Shaping a nanobody against a BolA-like protein

The target was a BolA-like protein, or possibly one domain of it: MSLKAKLEEALTKALKPTFLELIDQSGGCGPSFVIKIVSKQFTNVKLLERHRMVNSAIAEHMPLIHSVSMKCKTPEEFHTETQNM

The starting binder was a nanobody of 119 residues: QVQLQESGGGLVQAGGSLRLSCAASGSISSFNQLGWYRQAPGKLRELVAAISSSGSTFYADSVKGRFTISRDNAKNTVYLQMNSLKAEDTAVYYCNAERFTYNRDVEYWGQGTQVTVSS

Structure prediction before any mutation:
């Protein structure tokens, strides 16, 4: 099972997301990922703590990872997301 | 530069069905998120459904069980099957594609297709 698949499994078990996308952006420096995760567990949780929850869920695998960046949203935030063009 | 073109909108009676299509001018397999937004007059644009490159799907509560997003990578097309349509579903529907990079997101939007649900 790939590192990406292991991360997806860990995030699913810990955070029960309603939407999850994990993008492998690995380059010359080693494994790198962008995580977009939508979970009700982020409701009323400040951004720093959301990041800590994600890091905790994947902590076992962090020694293998060069970098990770994340976008952590609630379902309501995801539903009401707008962007000026 | 990817262009998105929606089709399949129109006038339909309440309880009816429509299937929206969004044809891309390039490969959709490179996008991490494909979705459908809608905007009714006087309202903010809202996300209706999204599908990730891994197949994860999101639906707004107002459309769950009635709408289905899907994609066909071979045809570079995203679909929205809309069943049991209600007057409240009347809006312009927009196709959206995003590619997440390490430091930025790149987005593309279609021009929209009107869906009008009459009683």
């Amino acid at each position: 099972m790939s590192l990406k698949a292991k991360l997806e499994e860990a995030l699913t078990k810990a955070l029960k997301p309603t939407f999850l996308e994990l993008i492998d952006q690995s380059g010359g420096c080693g494994p790198s990922f962008v995580i977009k995760i939508v979970s009700k567990q982020f409701t009323n949780v400040k951004l720093l703590e959301r990041h800590r929850m994600v890091n905790s869920a994947i902590a076992e695998h962090m020694p293998l990872i060069h970098s990770v960046s994340m976008k952590c949203k609630t379902p309501e935030e995801f539903h009401t997301e707008t962007q000026n063009m | 530069q990817v262009q998105l073109q929606e089709s399949g909108g129109g006038l339909v009676q309440a309880g009816g069905s429509l299937r929206l299509s969004c044809a891309a001018s390039g490969s959709i397999s490179s996008f991490n998120q494909l979705g459908w937004y809608r905007q009714a007059p006087g309202k903010l644009r809202e996300l209706v459904a999204a599908i990730s490159s891994s197949g994860s799907t999101f639906y707004a509560d107002s459309v769950k069980g009635r709408f289905t997003i899907s994609r066909d990578n071979a045809k570079n097309t995203v679909y929205l099957q809309m069943n049991s349509l209600k007057a409240e579903d009347t809006a312009v529907y927009y196709c959206n594609a995003e590619r997440f990079t390490y430091n930025r997101d790149v987005e593309y939007w279609g021009q929209g297709t009107q869906v009008t649900v009459s009683s």

The site spanned the target's strands, including F19, E21, I23, V34, K36 and K71, and a helical stretch from P75 to Q83, with M85 just beyond. Numbering runs sequentially along each chain, not by an antibody scheme. Every structure and every effect described here was computed, not measured. Each trial was built on the best binder so far, the working design, and compared with it.

Trial 1 made the substitution E107H in the binder's CDR3. The starting nanobody had no reliable pose, so the glutamate's contacts were unknown. The variant was predicted to outperform the start and became the working design. H107 rested against the target's M85. Removing a negative charge near the target's E81 may have helped, as may the flat ring that histidine offers a methionine.

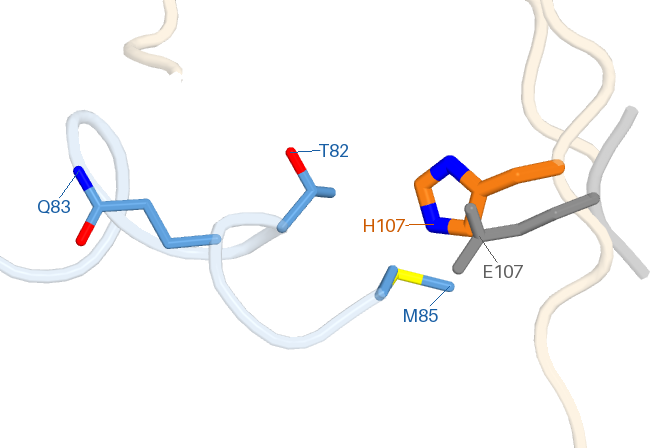
E107H near the target's T82, Q83 and M85, with the old side chain gray, the new one orange and target residues blue. These views use one predicted model apiece and draw its polar contacts as dashes; the description keeps to bonds found in a majority of the models.

Trial 2 combined F31I/S56N/F100I/Y102F. F31, in CDR1, had no consistent contact, while S56, in CDR2, lay against the target's L20 and hydrogen-bonded to its backbone. In CDR3, F100 covered the target's E21, I23, V34, K36 and K71, and Y102 touched S69. Together the changes enhanced predicted affinity, and all four were kept. I31 still had no regular partner, N56 held the backbone bond and reached F19, I100 settled on I23 and K71, and F102 touched V34 as well as S69. The nonpolar side chains plausibly suited the exposed strands, but no single substitution could be credited.

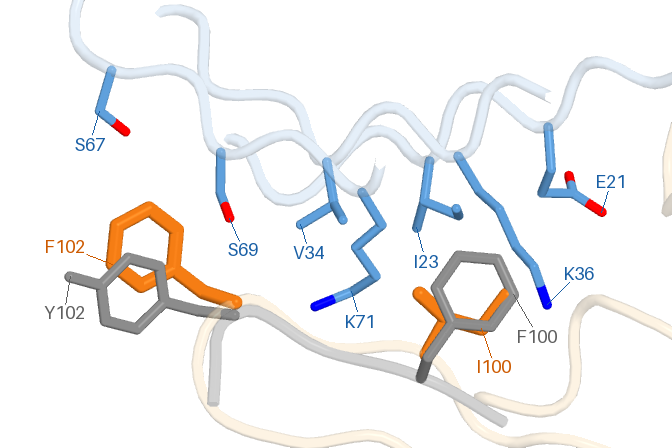
F100I and Y102F with the target's E21, I23, V34, K36, S69 and K71.

Trial 3 tested D105E in CDR3, where the aspartate leaned on the target's K71 and formed a salt bridge with it. Predicted binding worsened, and the aspartate stayed. E105 preserved the bridge but no longer packed against the lysine, and its charge lay near the target's E81. The binder's E98 also came close to the target's E21. In this background, the extra methylene seemed to add repulsion without adding attraction.

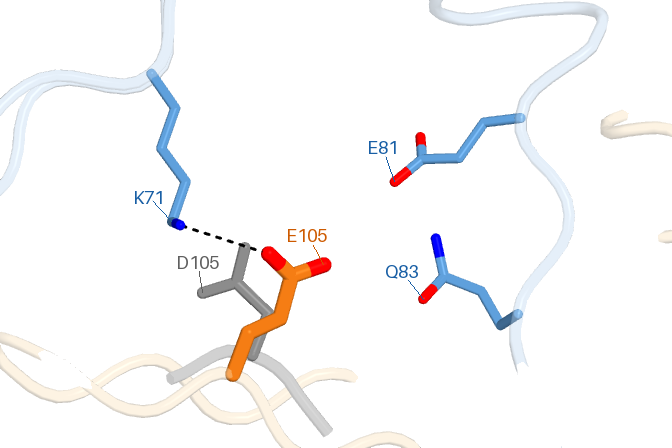
D105E with the target's K71, E81 and Q83.

Trial 4 paired S52G/F58I in CDR2. S52 sat against the target's F19 and E21, and F58 nestled among F19, P75 and F78. The variant fell far short of the working design in the prediction and could not be placed reliably. Losing an aromatic ring from that hydrophobic cluster may have been costly, though glycine could also have loosened the loop.

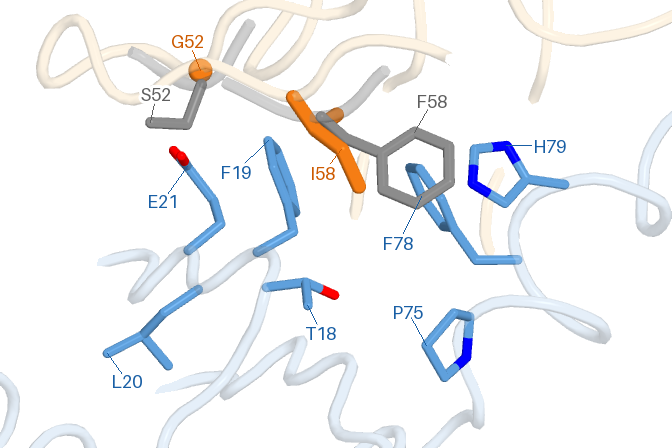
S52G and F58I with the target's F19, E21, P75 and F78.

Trial 5 introduced E98P/F102L in CDR3. E98 formed a salt bridge with the target's K36, despite lying near the like-charged E81, and F102 lay on V34 and S69. The pair sharply reduced predicted affinity, leaving no dependable pose. Proline removed the charge and would have constrained the backbone, while leucine offered less flat surface. Either could have been responsible.

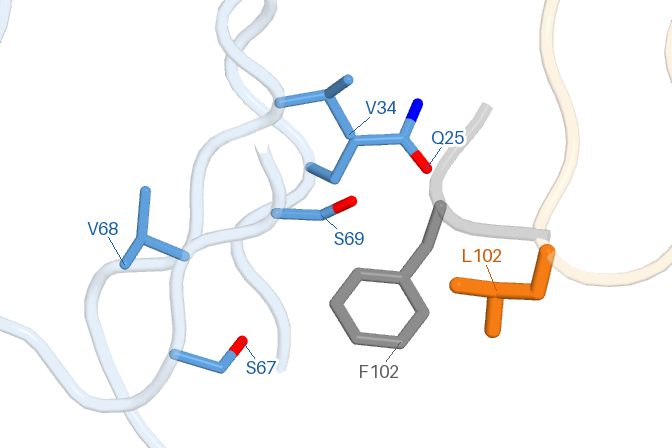
F102L, laid onto the earlier design's pose, with the target's Q25, V34, S67, V68 and S69.

Trial 6 tried S53N/S54K in CDR2. S53 hydrogen-bonded to the target's E21 through both backbone and side chain, and S54 only grazed E8. Modelled binding became far worse, with no settled arrangement of the two chains. A lysine might seem attractive near two glutamates, but the larger side chains may have disturbed the close fit around E21.

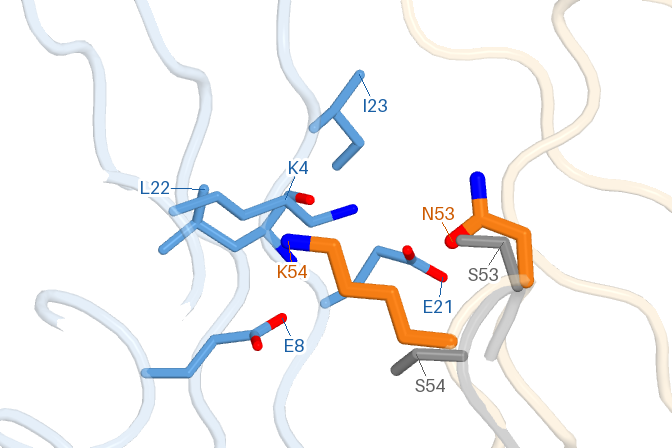
S53N and S54K, laid onto the earlier design's pose, with the target's K4, E8, E21 and I23.

Trial 7 brought together N56H/T57G/D105Q. N56 touched the target's F19 and bonded to the L20 backbone, T57 brushed T18 and F19, and D105 paired with K71. This binder was predicted to underperform the working design by a wide margin, and its position was uncertain. Glutamine could not supply the salt bridge, but the two CDR2 changes might equally have upset the bond to the target's strand.

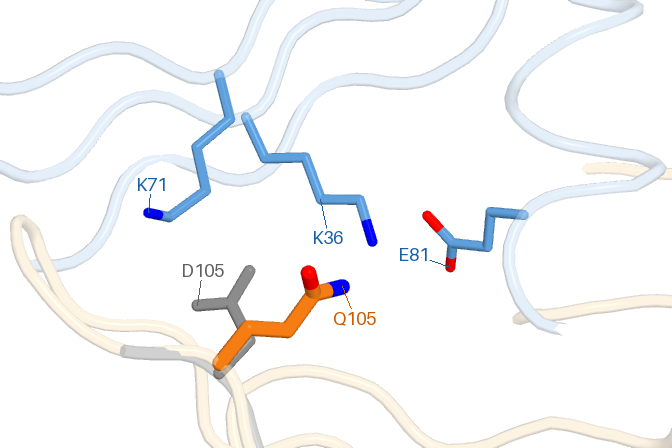
D105Q, laid onto the earlier design's pose, with the target's K36, K71 and E81.

Trial 8 made the substitutions S52A/S53R/E98Q/F102Q. The two serines met the target's E21, with S52 also on F19, while E98 paired with K36 and F102 covered V34 and S69. The computed effect was a large loss of affinity, and no trustworthy pose emerged. Two hydroxyls, a charge and an aromatic ring had gone at once, so the cause could not be singled out.

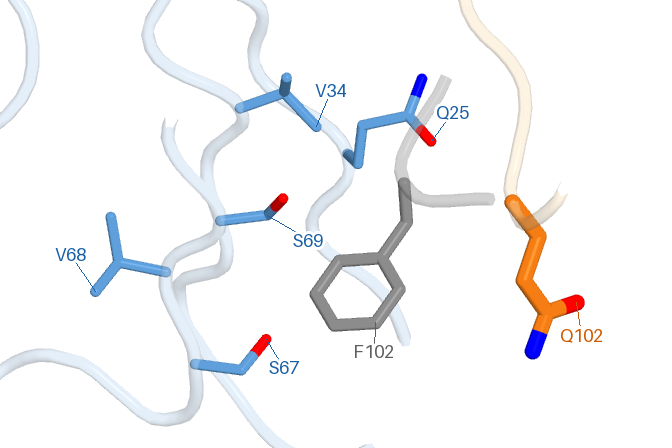
F102Q, laid onto the earlier design's pose, with the target's Q25, V34, S67, V68 and S69.

Trial 9 tested S53T alone, at the serine that held the target's E21 by backbone and side chain. Predicted binding worsened, and the change was set aside. T53 kept the side-chain bond but lost the backbone one. The binder's S52 and S54 gained bonds to E21, while its N32 lost contact with E21 and its A50 with F19. The added methyl group may have shifted the loop, and more hydrogen bonds evidently did not guarantee a better interface.

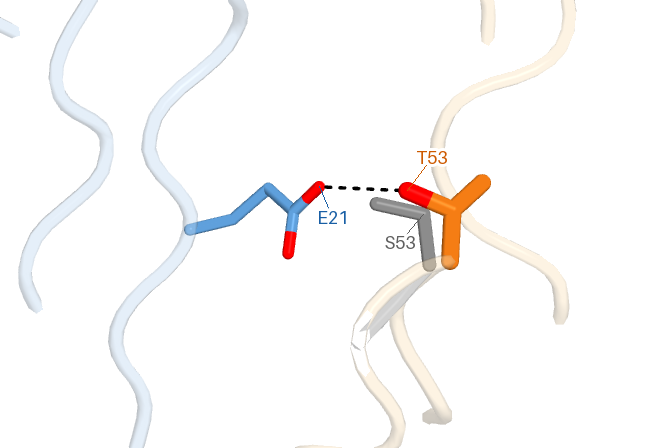
S53T with the target's E21.

Trial 10 examined H107N, where the histidine rested on the target's T82 and M85. The variant was predicted to bind less well than the working design, so histidine remained. N107 met Q83 instead and hydrogen-bonded to it. The nearby framework contacts rearranged, with the binder's L44 and R45 both letting go of Q83. The ring probably supported the target's C-terminal end better than the smaller amide did.

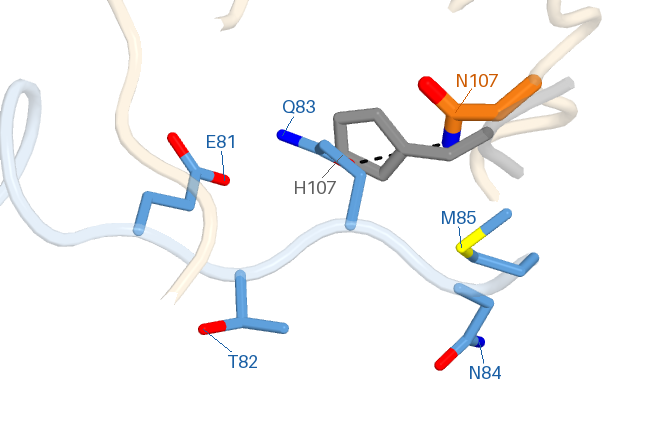
H107N with the target's E81, T82, Q83 and M85.

Trial 11 combined Q33I/S53T. Q33, in CDR1, lay against the target's F19 and F78 and hydrogen-bonded to K36, while S53 made its two bonds to E21. The pair raised predicted affinity and was carried forward. I33 touched only F19, and the binder's S52, T53, S54 and N56 all bonded to E21. Since S53T alone had done worse, the gain pointed to Q33I, at least alongside threonine. A nonpolar side chain beside F19 may have been worth more than the lost bond to K36.

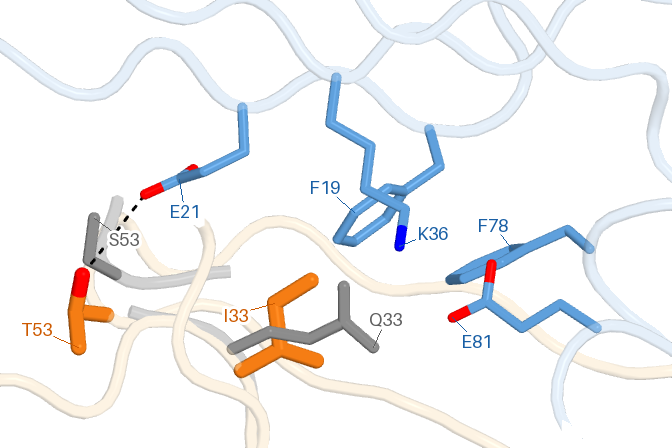
Q33I and S53T with the target's F19, E21, K36 and F78.

Trial 12 tried I33V/S54D/D105E. I33 touched the target's F19, S54 bonded to E21, and D105 now bridged both K36 and K71. Binding was predicted to be much worse, and the complex lost its well-defined pose. An aspartate facing E21 was a likely source of repulsion, although valine also shortened the reach toward F19, and D105E had already been unfavorable once.

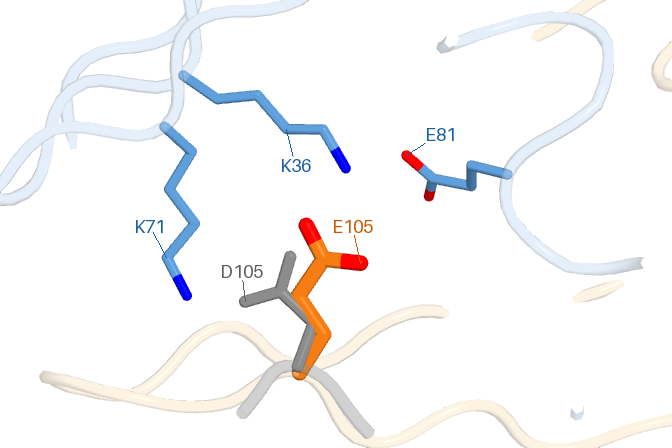
D105E, laid onto the earlier design's pose, with the target's K36, K71 and E81.

Trial 13 introduced I33L/S52Y/E98D/F102R. I33 and S52 both met the target's F19, and S52 also bonded to E21. E98 paired with K36, while F102 by then only skimmed Q25, V34, S69 and K71. The variant ranked far below the working design in predicted binding, without a reliable placement. Tyrosine may have crowded position 52, aspartate may have fallen short of K36, and arginine brought positive charge toward K71.

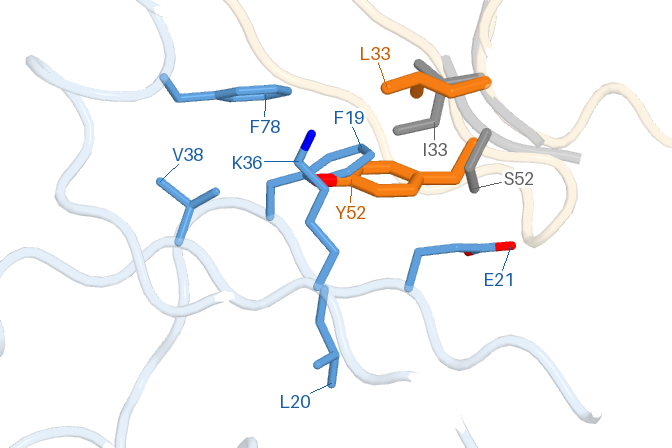
S52Y and I33L, laid onto the earlier design's pose, with the target's F19, E21, K36 and F78.

Trial 14 tested S52I by itself, replacing the serine that sat against the target's F19 and bonded to E21. This one change greatly reduced predicted affinity and left the pose unresolved. Isoleucine could not make the hydrogen bond and needed more room. Given that the variants carrying glycine, alanine or tyrosine here had also fared badly, the position seemed to need both small size and a hydroxyl.

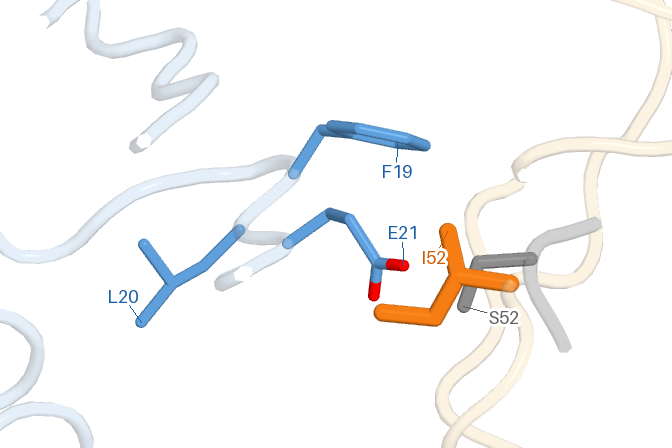
S52I with the target's F19, L20 and E21.

Trial 15 combined S52L/R104Y/D105W/H107R. S52 met the target's F19 and E21, R104 lightly touched K71 and M85, and D105 bridged K36 and K71. H107 bonded to E81 while resting on T82 and M85. Modelled binding deteriorated badly, and no convincing complex formed. Leucine probably shared isoleucine's difficulty at position 52, and tryptophan removed the charge facing two lysines, but the effects could not be separated.

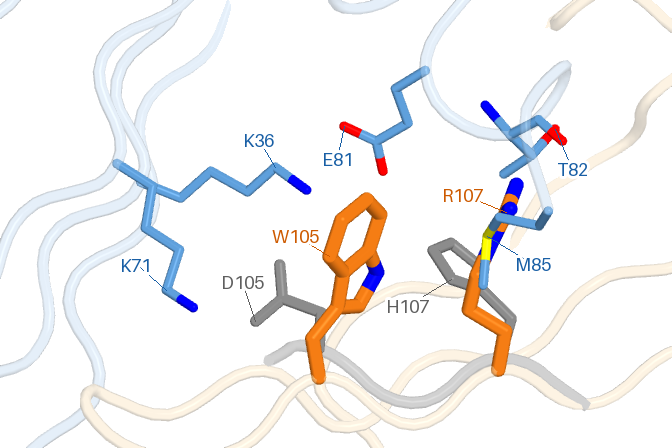
D105W and H107R, laid onto the earlier design's pose, with the target's K36, K71, E81, T82 and M85.

Trial 16 made the substitutions S52F/T57Q/F58G/I100S. S52 contacted the target's F19 and E21, and T57 brushed T18 and F19. F58 lay among F19, P75 and F78, while I100 spanned I23, V34, K36 and K71. The binder was predicted to perform far worse than the working design, and its placement was doubtful. It had given up two hydrophobic anchors and put a bulky ring at position 52, any of which might have sufficed.

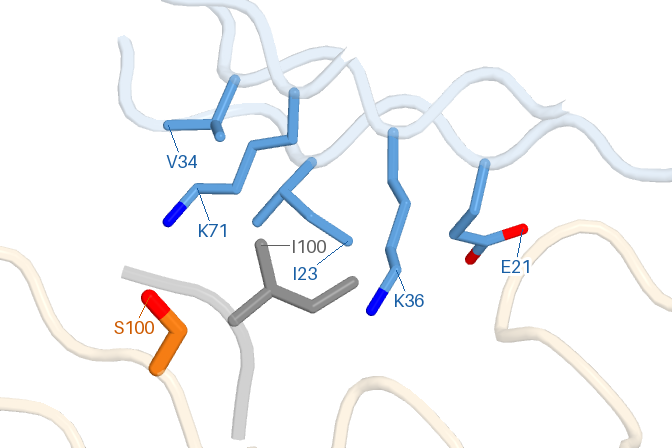
I100S, laid onto the earlier design's pose, with the target's I23, V34, K36 and K71.

Trial 17 tried L34N/N103Y/D105E. L34, in CDR1, had no consistent target contact. In CDR3, the backbone of N103 bonded to the target's K71, and D105 bridged K36 and K71. The combination increased predicted affinity and became the working design. Neither N34 nor Y103 held a steady contact, and E105 packed and paired with K71 while lying near E81. The binder's F102, however, gained a backbone bond to Q25 and spread over the target's strands, and its I33 and A50 reached K36 and F78 respectively. The loops may have been reshaped indirectly, but the contacts did not reveal which substitution helped, especially as D105E alone had done worse earlier.

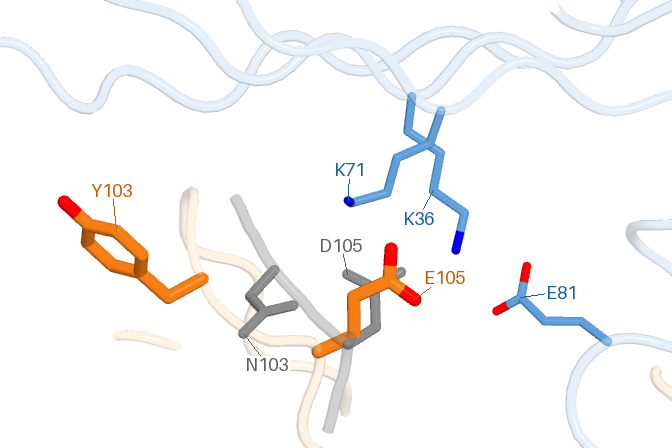
D105E and N103Y with the target's K36, K71 and E81.

That variant was the best overall. It carried F31I/Q33I/L34N/S53T/S56N/F100I/Y102F/N103Y/D105E/E107H, had a confidently modelled interface, and was predicted to bind far better than the start.

Its sequence was: QVQLQESGGGLVQAGGSLRLSCAASGSISSININGWYRQAPGKLRELVAAISTSGNTFYADSVKGRFTISRDNAKNTVYLQMNSLKAEDTAVYYCNAERITFYREVHYWGQGTQVTVSS

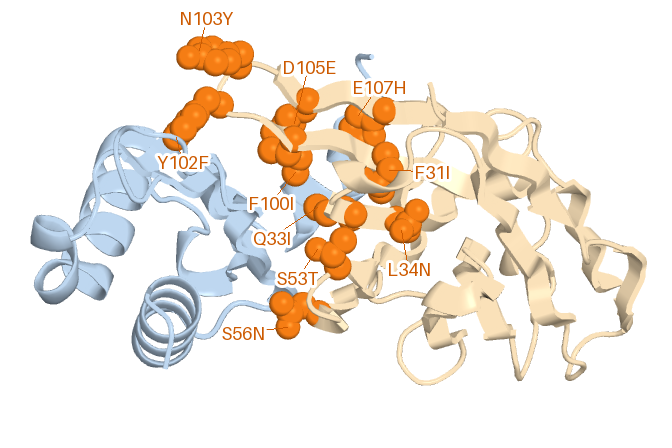
The final complex, with the target pale blue, the binder pale orange and the side chains that differ from the start shown as orange spheres.

So what does this target want from a binder? The predictions favored small hydroxyl side chains at binder positions 52 to 54 around the target's E21, with serine at 52 the clearest case, and N56 bonding to the L20 backbone. They favored hydrophobic cover nearby, with I33 on the target's F19, F58 among F19, P75 and F78, I100 on I23 and V34, and F102 across the strands. Acidic residues at 98 and 105 faced the target's K36 and K71, though the better length at 105 appeared to depend on context. Histidine at 107, against T82 and M85, was preferred to glutamate or asparagine. The unchanged framework also carried the interface, with Y37, L44 to L47 and W109 holding the target's helix from F78 to Q83.

The predictions argued against bulk or loss of the hydroxyl at position 52. Less firmly, because those changes came in groups, they also argued against an acid facing the target's E21, shrinking the binder's F58, putting polar residues at 100 or 102, and removing the charges that met the two lysines.